# Editing a nanobody against Killer protein

The target is Killer protein from Gammaproteobacteria.

Target sequence: MIKSWKHKGLQKLFEKGDISGVQAQDAERIRLRLLVIDEALSTDEFRNYPGFRFHPLKGDRKNLFSITVRANWRITFEFTDGDAYILNLEDYH

Starting nanobody sequence: QVQLQESGGGLVQAGGSLRLSCTTSGFTVFPFVISWFRQAPGEEREFVGAIKLYADSTDYADSVKGRFTISRDNAKNTFYLQMNSLKTEDTAVYYCAAEMSGVEDYTRPEAYNYWGQGTQVTVSS

The two are predicted to dock like this:
């Protein structure tokens, strides 16, 4: 389950269907990615979605995982024992 | 290995009915969309209809709306295309496909990651 949020736009989208905090063209793909994260039992499940480009981050951010939304936009999160934390939406350069 | 396999194609008279099946295997996670496409000789693949698995809803091309129905049987990992009131224009190879990326435009073949081999439907006058 998703337990905490860093990005308020993701939270509004997931909890209320409010797209005002994300780009309209990305809203549905973000919502579906949040549903997958909420329902997942292990990180191995994320590897089975083509286009997610699921991977752990490195260095100072090694506690985080990344799932691609579109182009350089990513959802980043911690994941432990079926629970996800500190969900953020980032533009990766 | 993810596989989709169509069956149930054949020859049918105009005005008749046919049910196609799409049996899925090797999925460790659910697809976002399962769709049917069709292709007549010399033409591009045409969207027929979709079932959106997370919304539990269906969508159809205008040319088949009211005549074709998509359903699923989760116990058998099988999706169905029920085709009623068939016309000669419905003659094509029918494909099922799985969309795994969560894109908004599921009516385009390019959105789909996995395809079946196709089954021929021939509607005679």

All structures and binding changes described here are computational predictions, not experimental observations.

## Design 1: V29I, V103Y and E104K

With V29I, V103Y and E104K, the nanobody scores far below the starting design, which is the first reference. The binder's Val29 originally rests against target Glu45, Asn48 and Tyr49, while its Glu104 forms a salt bridge with target Arg29. Lysine may repel that arginine, but the variant cannot be placed reliably and any of the edits could contribute.

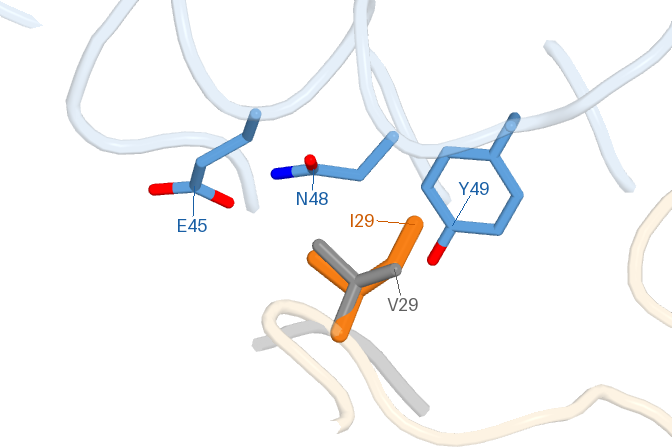
V29I overlaid on the reference pose, with the old side chain gray, the new one orange, and target Glu45, Asn48 and Tyr49 blue. These views use one predicted model apiece and draw its polar contacts as dashes; the text follows the consensus of the predictions, so the two can differ.

## Design 2: S101A

S101A alone scores far below the reference. In CDR3, Ser101 hydrogen-bonds to the backbone of target Pro50 and makes a backbone hydrogen bond to target Arg33. Alanine has no hydroxyl to offer Pro50, which may be why no dependable binding mode emerges.

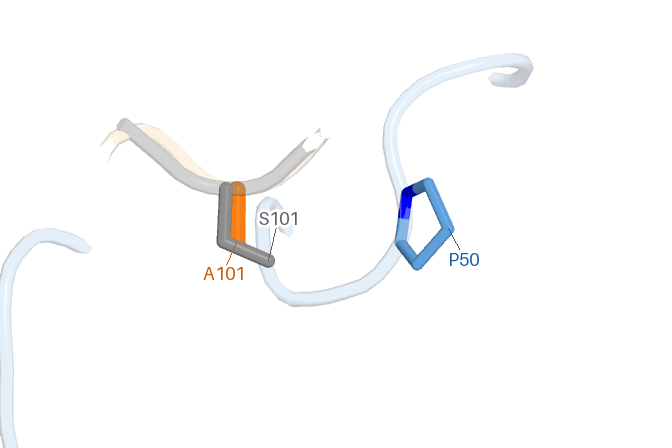
S101A overlaid on the reference pose beside target Pro50.

## Design 3: F32Y, M100T and E104S

Combining F32Y, M100T and E104S scores far below the reference. The binder's Phe32 sits against a hydrophobic patch of target Leu32, Val36, Tyr49 and Phe52, and its Met100 against target Pro50. More polar replacements may suit these surfaces poorly, and serine at 104 cannot form a salt bridge. The new contacts are uncertain.

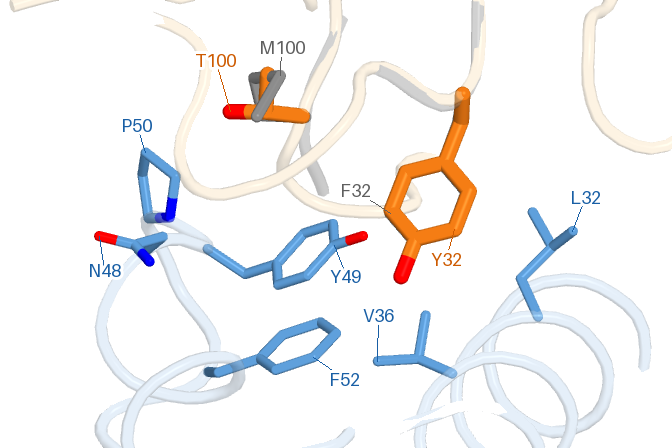
F32Y and M100T overlaid on the reference pose near target Leu32, Val36, Tyr49, Pro50 and Phe52.

## Design 4: Y54F and E104G

The pair Y54F and E104G scores far below the reference. Tyr54 in CDR2, which touches target Leu32 and Leu35, loses its hydroxyl, and position 104 loses its charge pairing with target Arg29. Without a trustworthy pose, neither loss can be singled out.

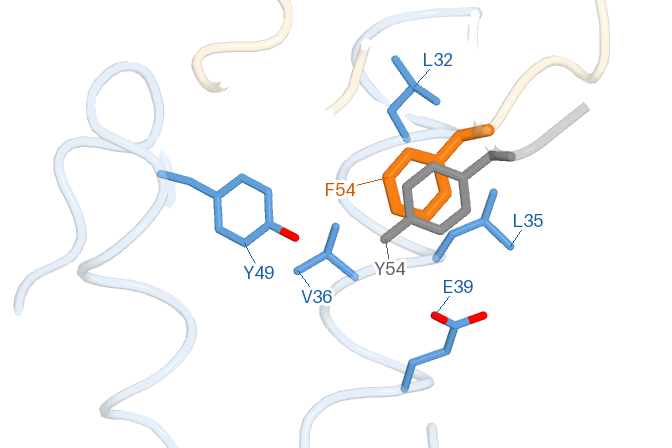
Y54F beside target Leu32, Leu35, Val36, Glu39 and Tyr49.

## Design 5: E104G

On its own, E104G scores far below the reference and leaves the pose unresolved. Glutamate here leans on target Glu28 and holds target Arg29 by both its charge and its backbone. Glycine has no side chain for these jobs, which appear to matter in this version of CDR3.

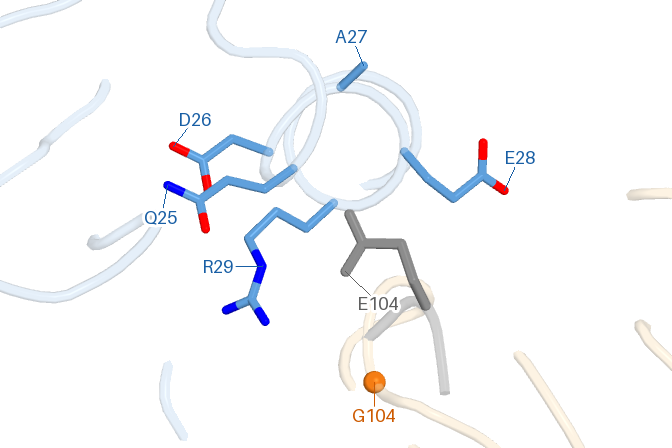
E104G overlaid on the reference pose near target Gln25 through Arg29.

## Design 6: S101A, V103T and E104G

Together, S101A, V103T and E104G score above the reference, and this design takes its place. Ala101 loses the bond to target Pro50 but keeps the backbone bond to target Arg33, and the binder's Gly102 gains one to the same arginine. Thr103 settles against target Arg29, which valine only grazed, while Gly104 gives up the salt bridge.

Two of these edits are very costly alone, so their effects do not simply add. Perhaps the combination lets the loop seat differently.

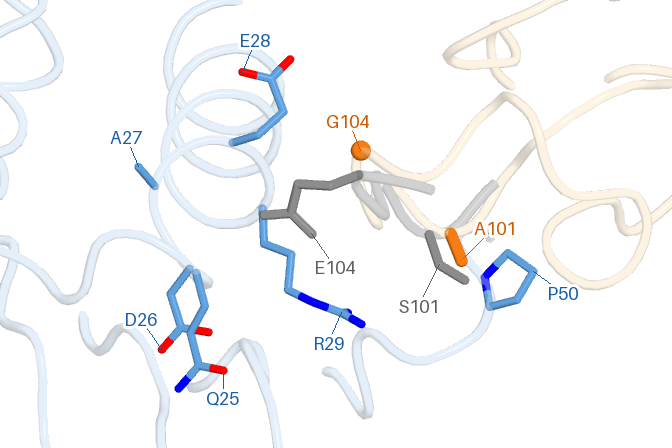
E104G and S101A with target Gln25 through Arg29 and Pro50.

## Design 7: T28Q

T28Q scores about level with the reference and is not kept. In this reference, Thr28 of CDR1 only brushes target Asn48. The longer glutamine makes fuller contact, with no predicted benefit.

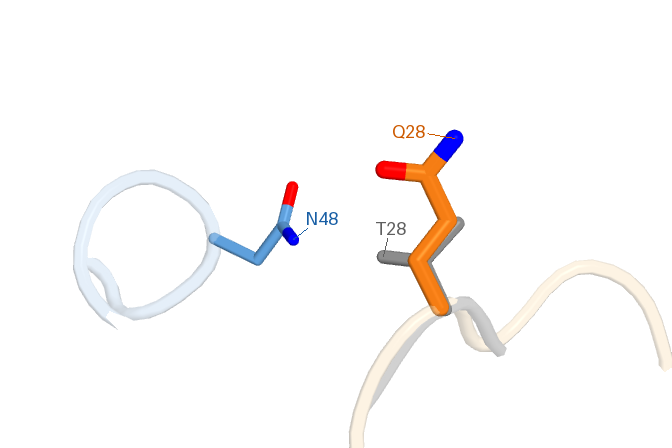
T28Q beside target Asn48.

## Design 8: G102D and T103F

A design carrying G102D and T103F scores far below the reference. Gly102 may need glycine's flexibility to make its backbone bond to target Arg33, and phenylalanine may be too bulky where Thr103 meets target Arg29. Both ideas are tentative because the new pose is unreliable.

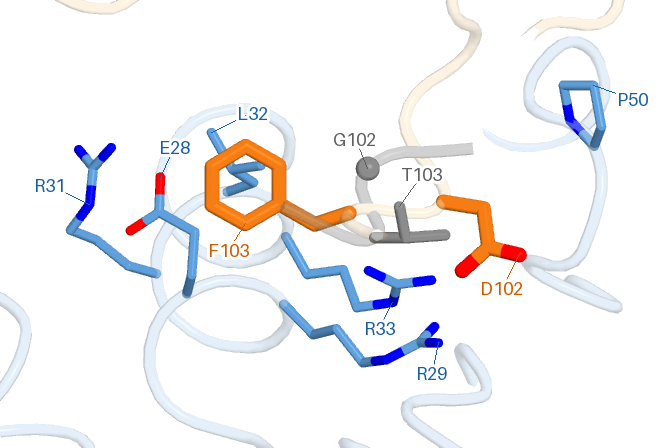
G102D and T103F overlaid on the reference pose near target Arg29, Leu32, Arg33 and Pro50.

## Design 9: F30M

The single edit F30M scores above the reference and is carried forward. Both residues make the same backbone hydrogen bond to target Tyr49, so the contacts do not explain why the flexible methionine fares better than the aromatic ring.

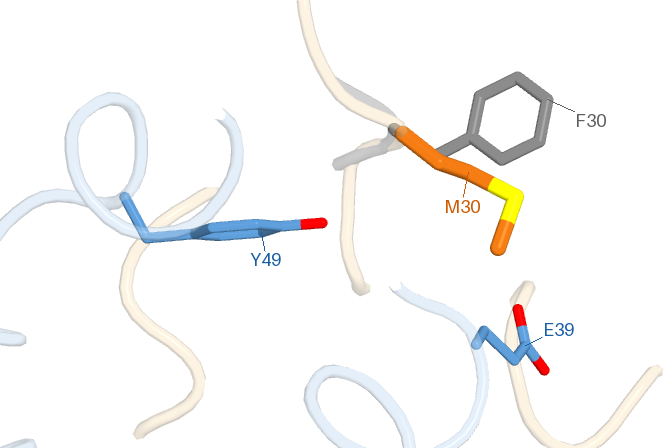
F30M beside target Glu39 and Tyr49.

## Design 10: F32V, M100I and T103N

F32V, M100I and T103N score far below the reference, with no settled pose. Valine probably covers less of the target's hydrophobic patch than Phe32 does. The other edits alter side chains that meet target Pro50 and Arg29, so they may share the cost.

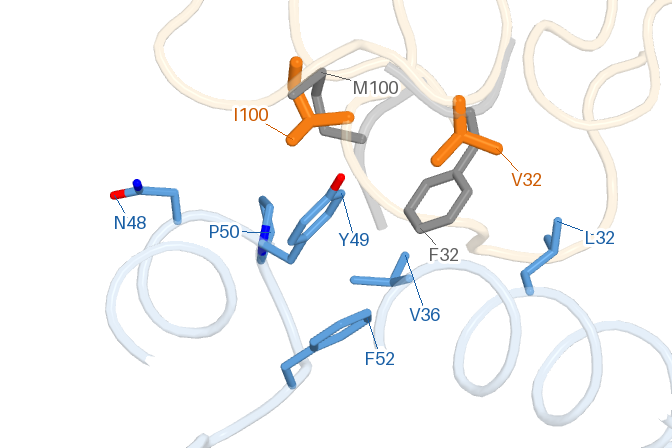
F32V and M100I overlaid on the reference pose near target Leu32, Val36, Tyr49, Pro50 and Phe52.

## Design 11: V29L, Y54R and G102R

After V29L, Y54R and G102R, the design scores far below the reference. The binder's Tyr54 by now lies against target Leu35, Val36 and Glu39 and hydrogen-bonds to target Tyr49. Arginine may fit this partly nonpolar site badly, and larger residues at 29 and 102 could crowd the interface. The modelled complex is too uncertain to tell.

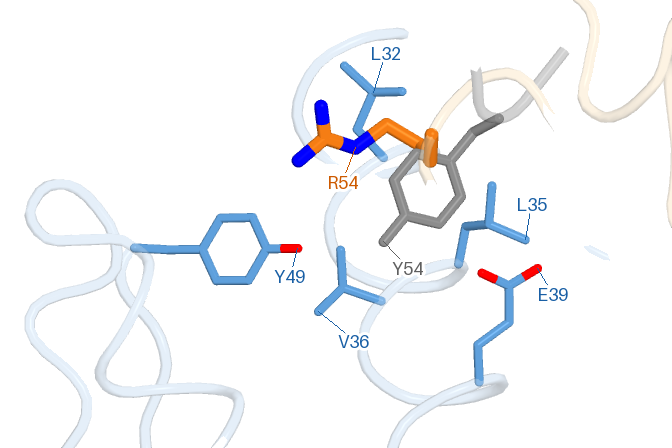
Y54R among target Leu32, Leu35, Val36, Glu39 and Tyr49.

## Design 12: A101W and T103W

Introducing A101W and T103W scores far below the reference and gives no convincing placement. Two bulky rings replace small residues where CDR3 approaches target Arg33 and Arg29, plausibly keeping the loop from lying close.

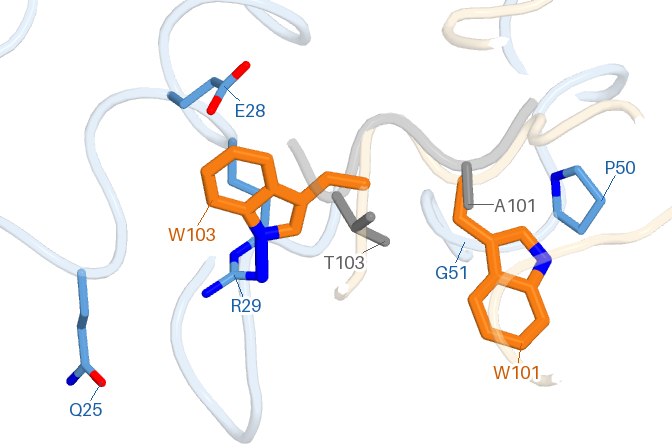
A101W and T103W near target Gln25, Glu28, Arg29, Pro50 and Gly51.

## Design 13: M30R and A101S

M30R with A101S scores above the reference, and both edits enter the new reference. Arg30 keeps the backbone bond to target Tyr49 and adds a salt bridge to target Glu39. Ser101 keeps the backbone bond to target Arg33 without regaining its earlier bond to Pro50. The new charge pair is the likelier explanation, although neither edit is tested alone here.

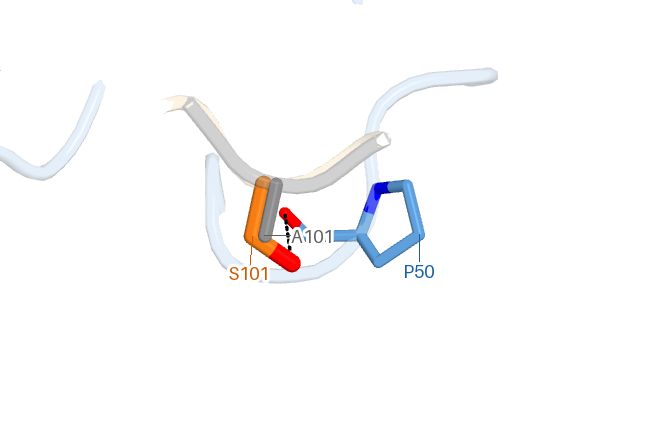
A101S beside target Pro50.

## Design 14: Y54F, S101R and G104N

Y54F, S101R and G104N score about the same as the reference, which stays. Phe54 loses the hydrogen bond to target Tyr49 but adds contact with target Leu32. Arg101 preserves the backbone bond to target Arg33, and Asn104 rests against target Glu28. The edits may each be tolerated, or their effects may cancel.

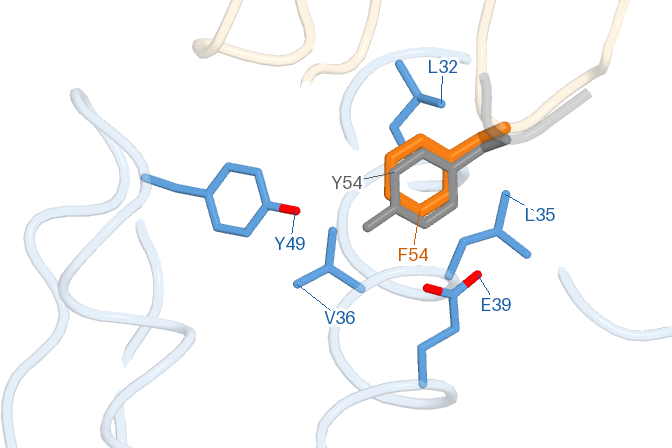
Y54F with target Leu32, Leu35, Val36, Glu39 and Tyr49.

## Design 15: R30M and F32W

Pairing R30M with F32W scores far below the reference. Methionine cannot keep the salt bridge to target Glu39, and tryptophan may overfill the hydrophobic site that holds Phe32. Where this variant would sit is unclear.

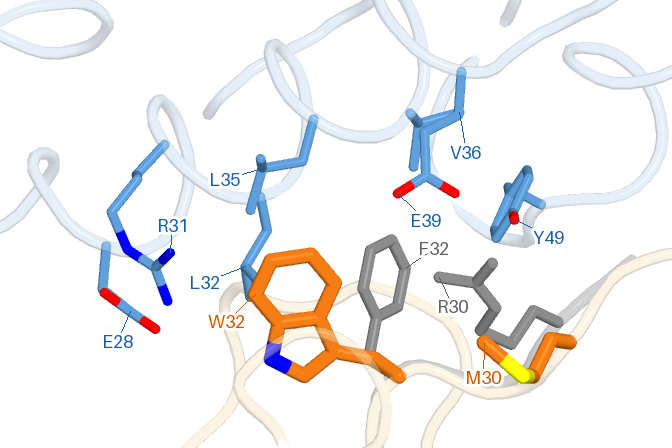
F32W and R30M overlaid on the reference pose near target Leu32, Leu35, Val36, Glu39 and Tyr49.

## Design 16: T28S, F32W and T103D

With T28S, F32W and T103D, the design scores far below the reference and lacks a reliable pose. Arg30 is retained this time, adding to the suspicion that Trp32 fits poorly. However, Thr28's hydrogen bond to target Asn48 and Thr103's contact with target Arg29 may also be disturbed.

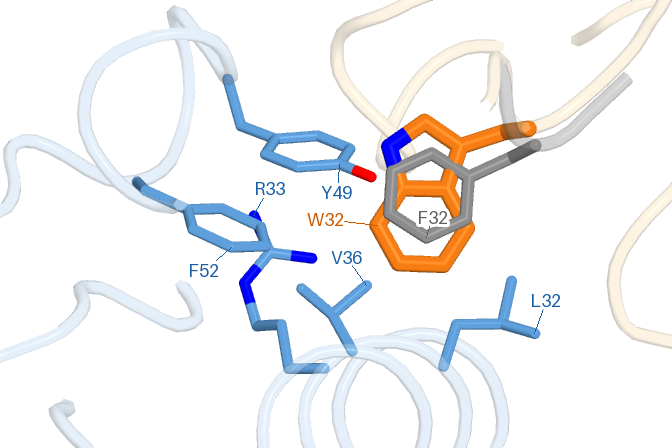
F32W among target Leu32, Arg33, Val36, Tyr49 and Phe52.

## Design 17: G104Y

G104Y by itself scores far below the reference. Glycine only skims target Glu28 and Leu32, whereas tyrosine lies against Glu28, so the contacts do not account for the drop. A large ring here may strain the loop's preferred shape.

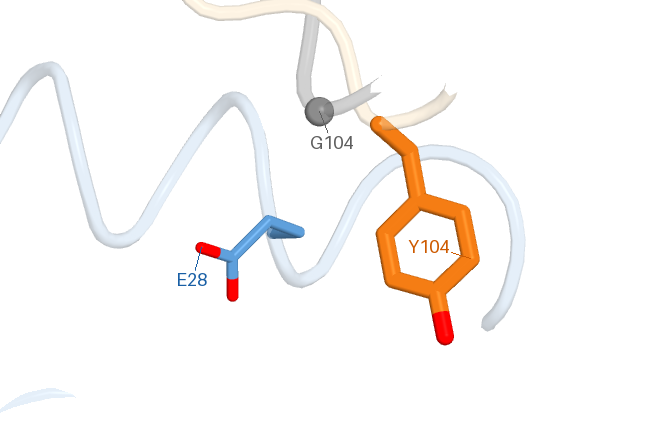
G104Y beside target Glu28.

## Design 18: V29L, Y54V and G104K

The combination of V29L, Y54V and G104K scores far below the reference, and its orientation is uncertain. Valine lacks both the broad ring of Tyr54 and the hydroxyl that bonds to target Tyr49. Extra bulk at binder positions 29 and 104 could also contribute.

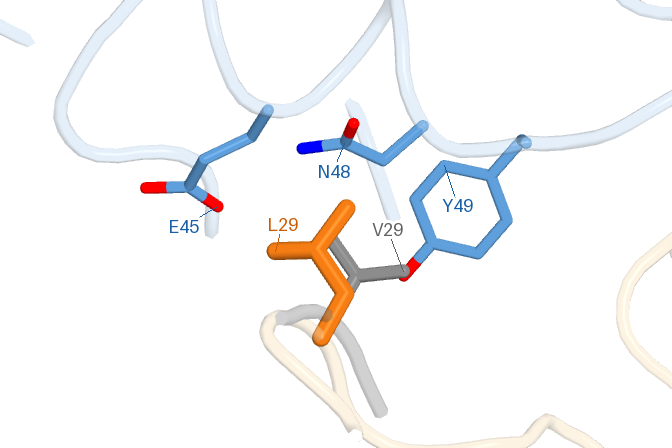
V29L overlaid on the reference pose near target Glu45, Asn48 and Tyr49.

## Design 19: R30L and T103I

R30L and T103I together score far below the reference. Leu30 retains the backbone bond to target Tyr49, and Ile103 still meets target Arg29, but the salt bridge to target Glu39 is gone. That is the most visible loss, though removing threonine's hydroxyl may matter too.

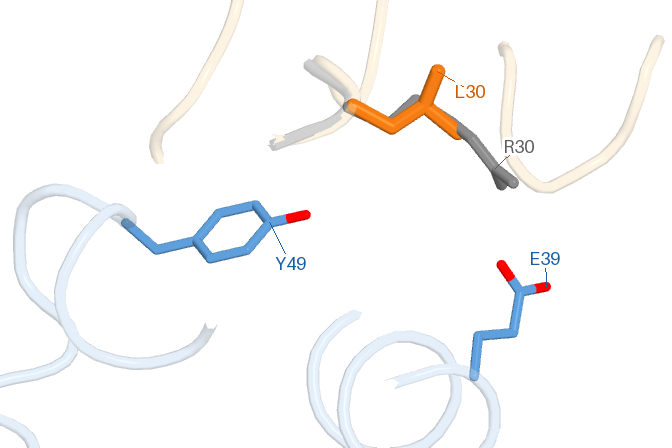
R30L beside target Glu39 and Tyr49.

## The final design

Design 13 is the best overall and scores far above the start. Its net edits are F30R, V103T and E104G, since position 101 returns to serine.

Final nanobody sequence: QVQLQESGGGLVQAGGSLRLSCTTSGFTVRPFVISWFRQAPGEEREFVGAIKLYADSTDYADSVKGRFTISRDNAKNTFYLQMNSLKTEDTAVYYCAAEMSGTGDYTRPEAYNYWGQGTQVTVSS

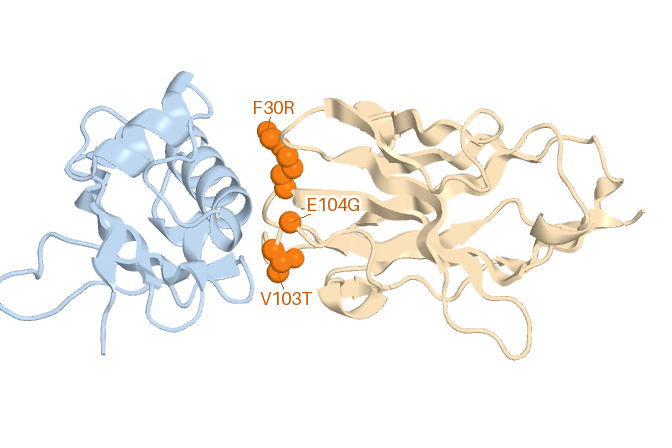
The final complex, with the target pale blue, the binder pale orange and side chains that differ from the start as orange spheres.

## What this target wants from a binder

The predictions favor aromatic side chains against the target's hydrophobic helical face. The binder's Phe32 covers target Leu32, Val36, Tyr49 and Phe52, and its Tyr54 covers target Leu35 and Val36, with phenylalanine tolerated at 54 in one combination. Beside them, the preferred residue at 30 is arginine, paired with target Glu39. The binder's polar Thr28 bonds to target Asn48, while its nonpolar Val29 and Met100 meet target Tyr49 and Pro50, respectively.

Further along CDR3, the predictions favor a compact stretch: backbone bonds from positions 101 and 102 to target Arg33, threonine at 103 against target Arg29, and glycine at 102 and 104. Context matters, because removing Glu104 from the starting loop scores well only alongside S101A and V103T.

The predictions argue against tyrosine at 104. Designs that replace Val29, Phe32, Met100 or Gly102, remove Arg30 or the ring at 54, or put an aromatic residue at 103 also score poorly, although those edits appear only in combinations and their individual costs remain uncertain.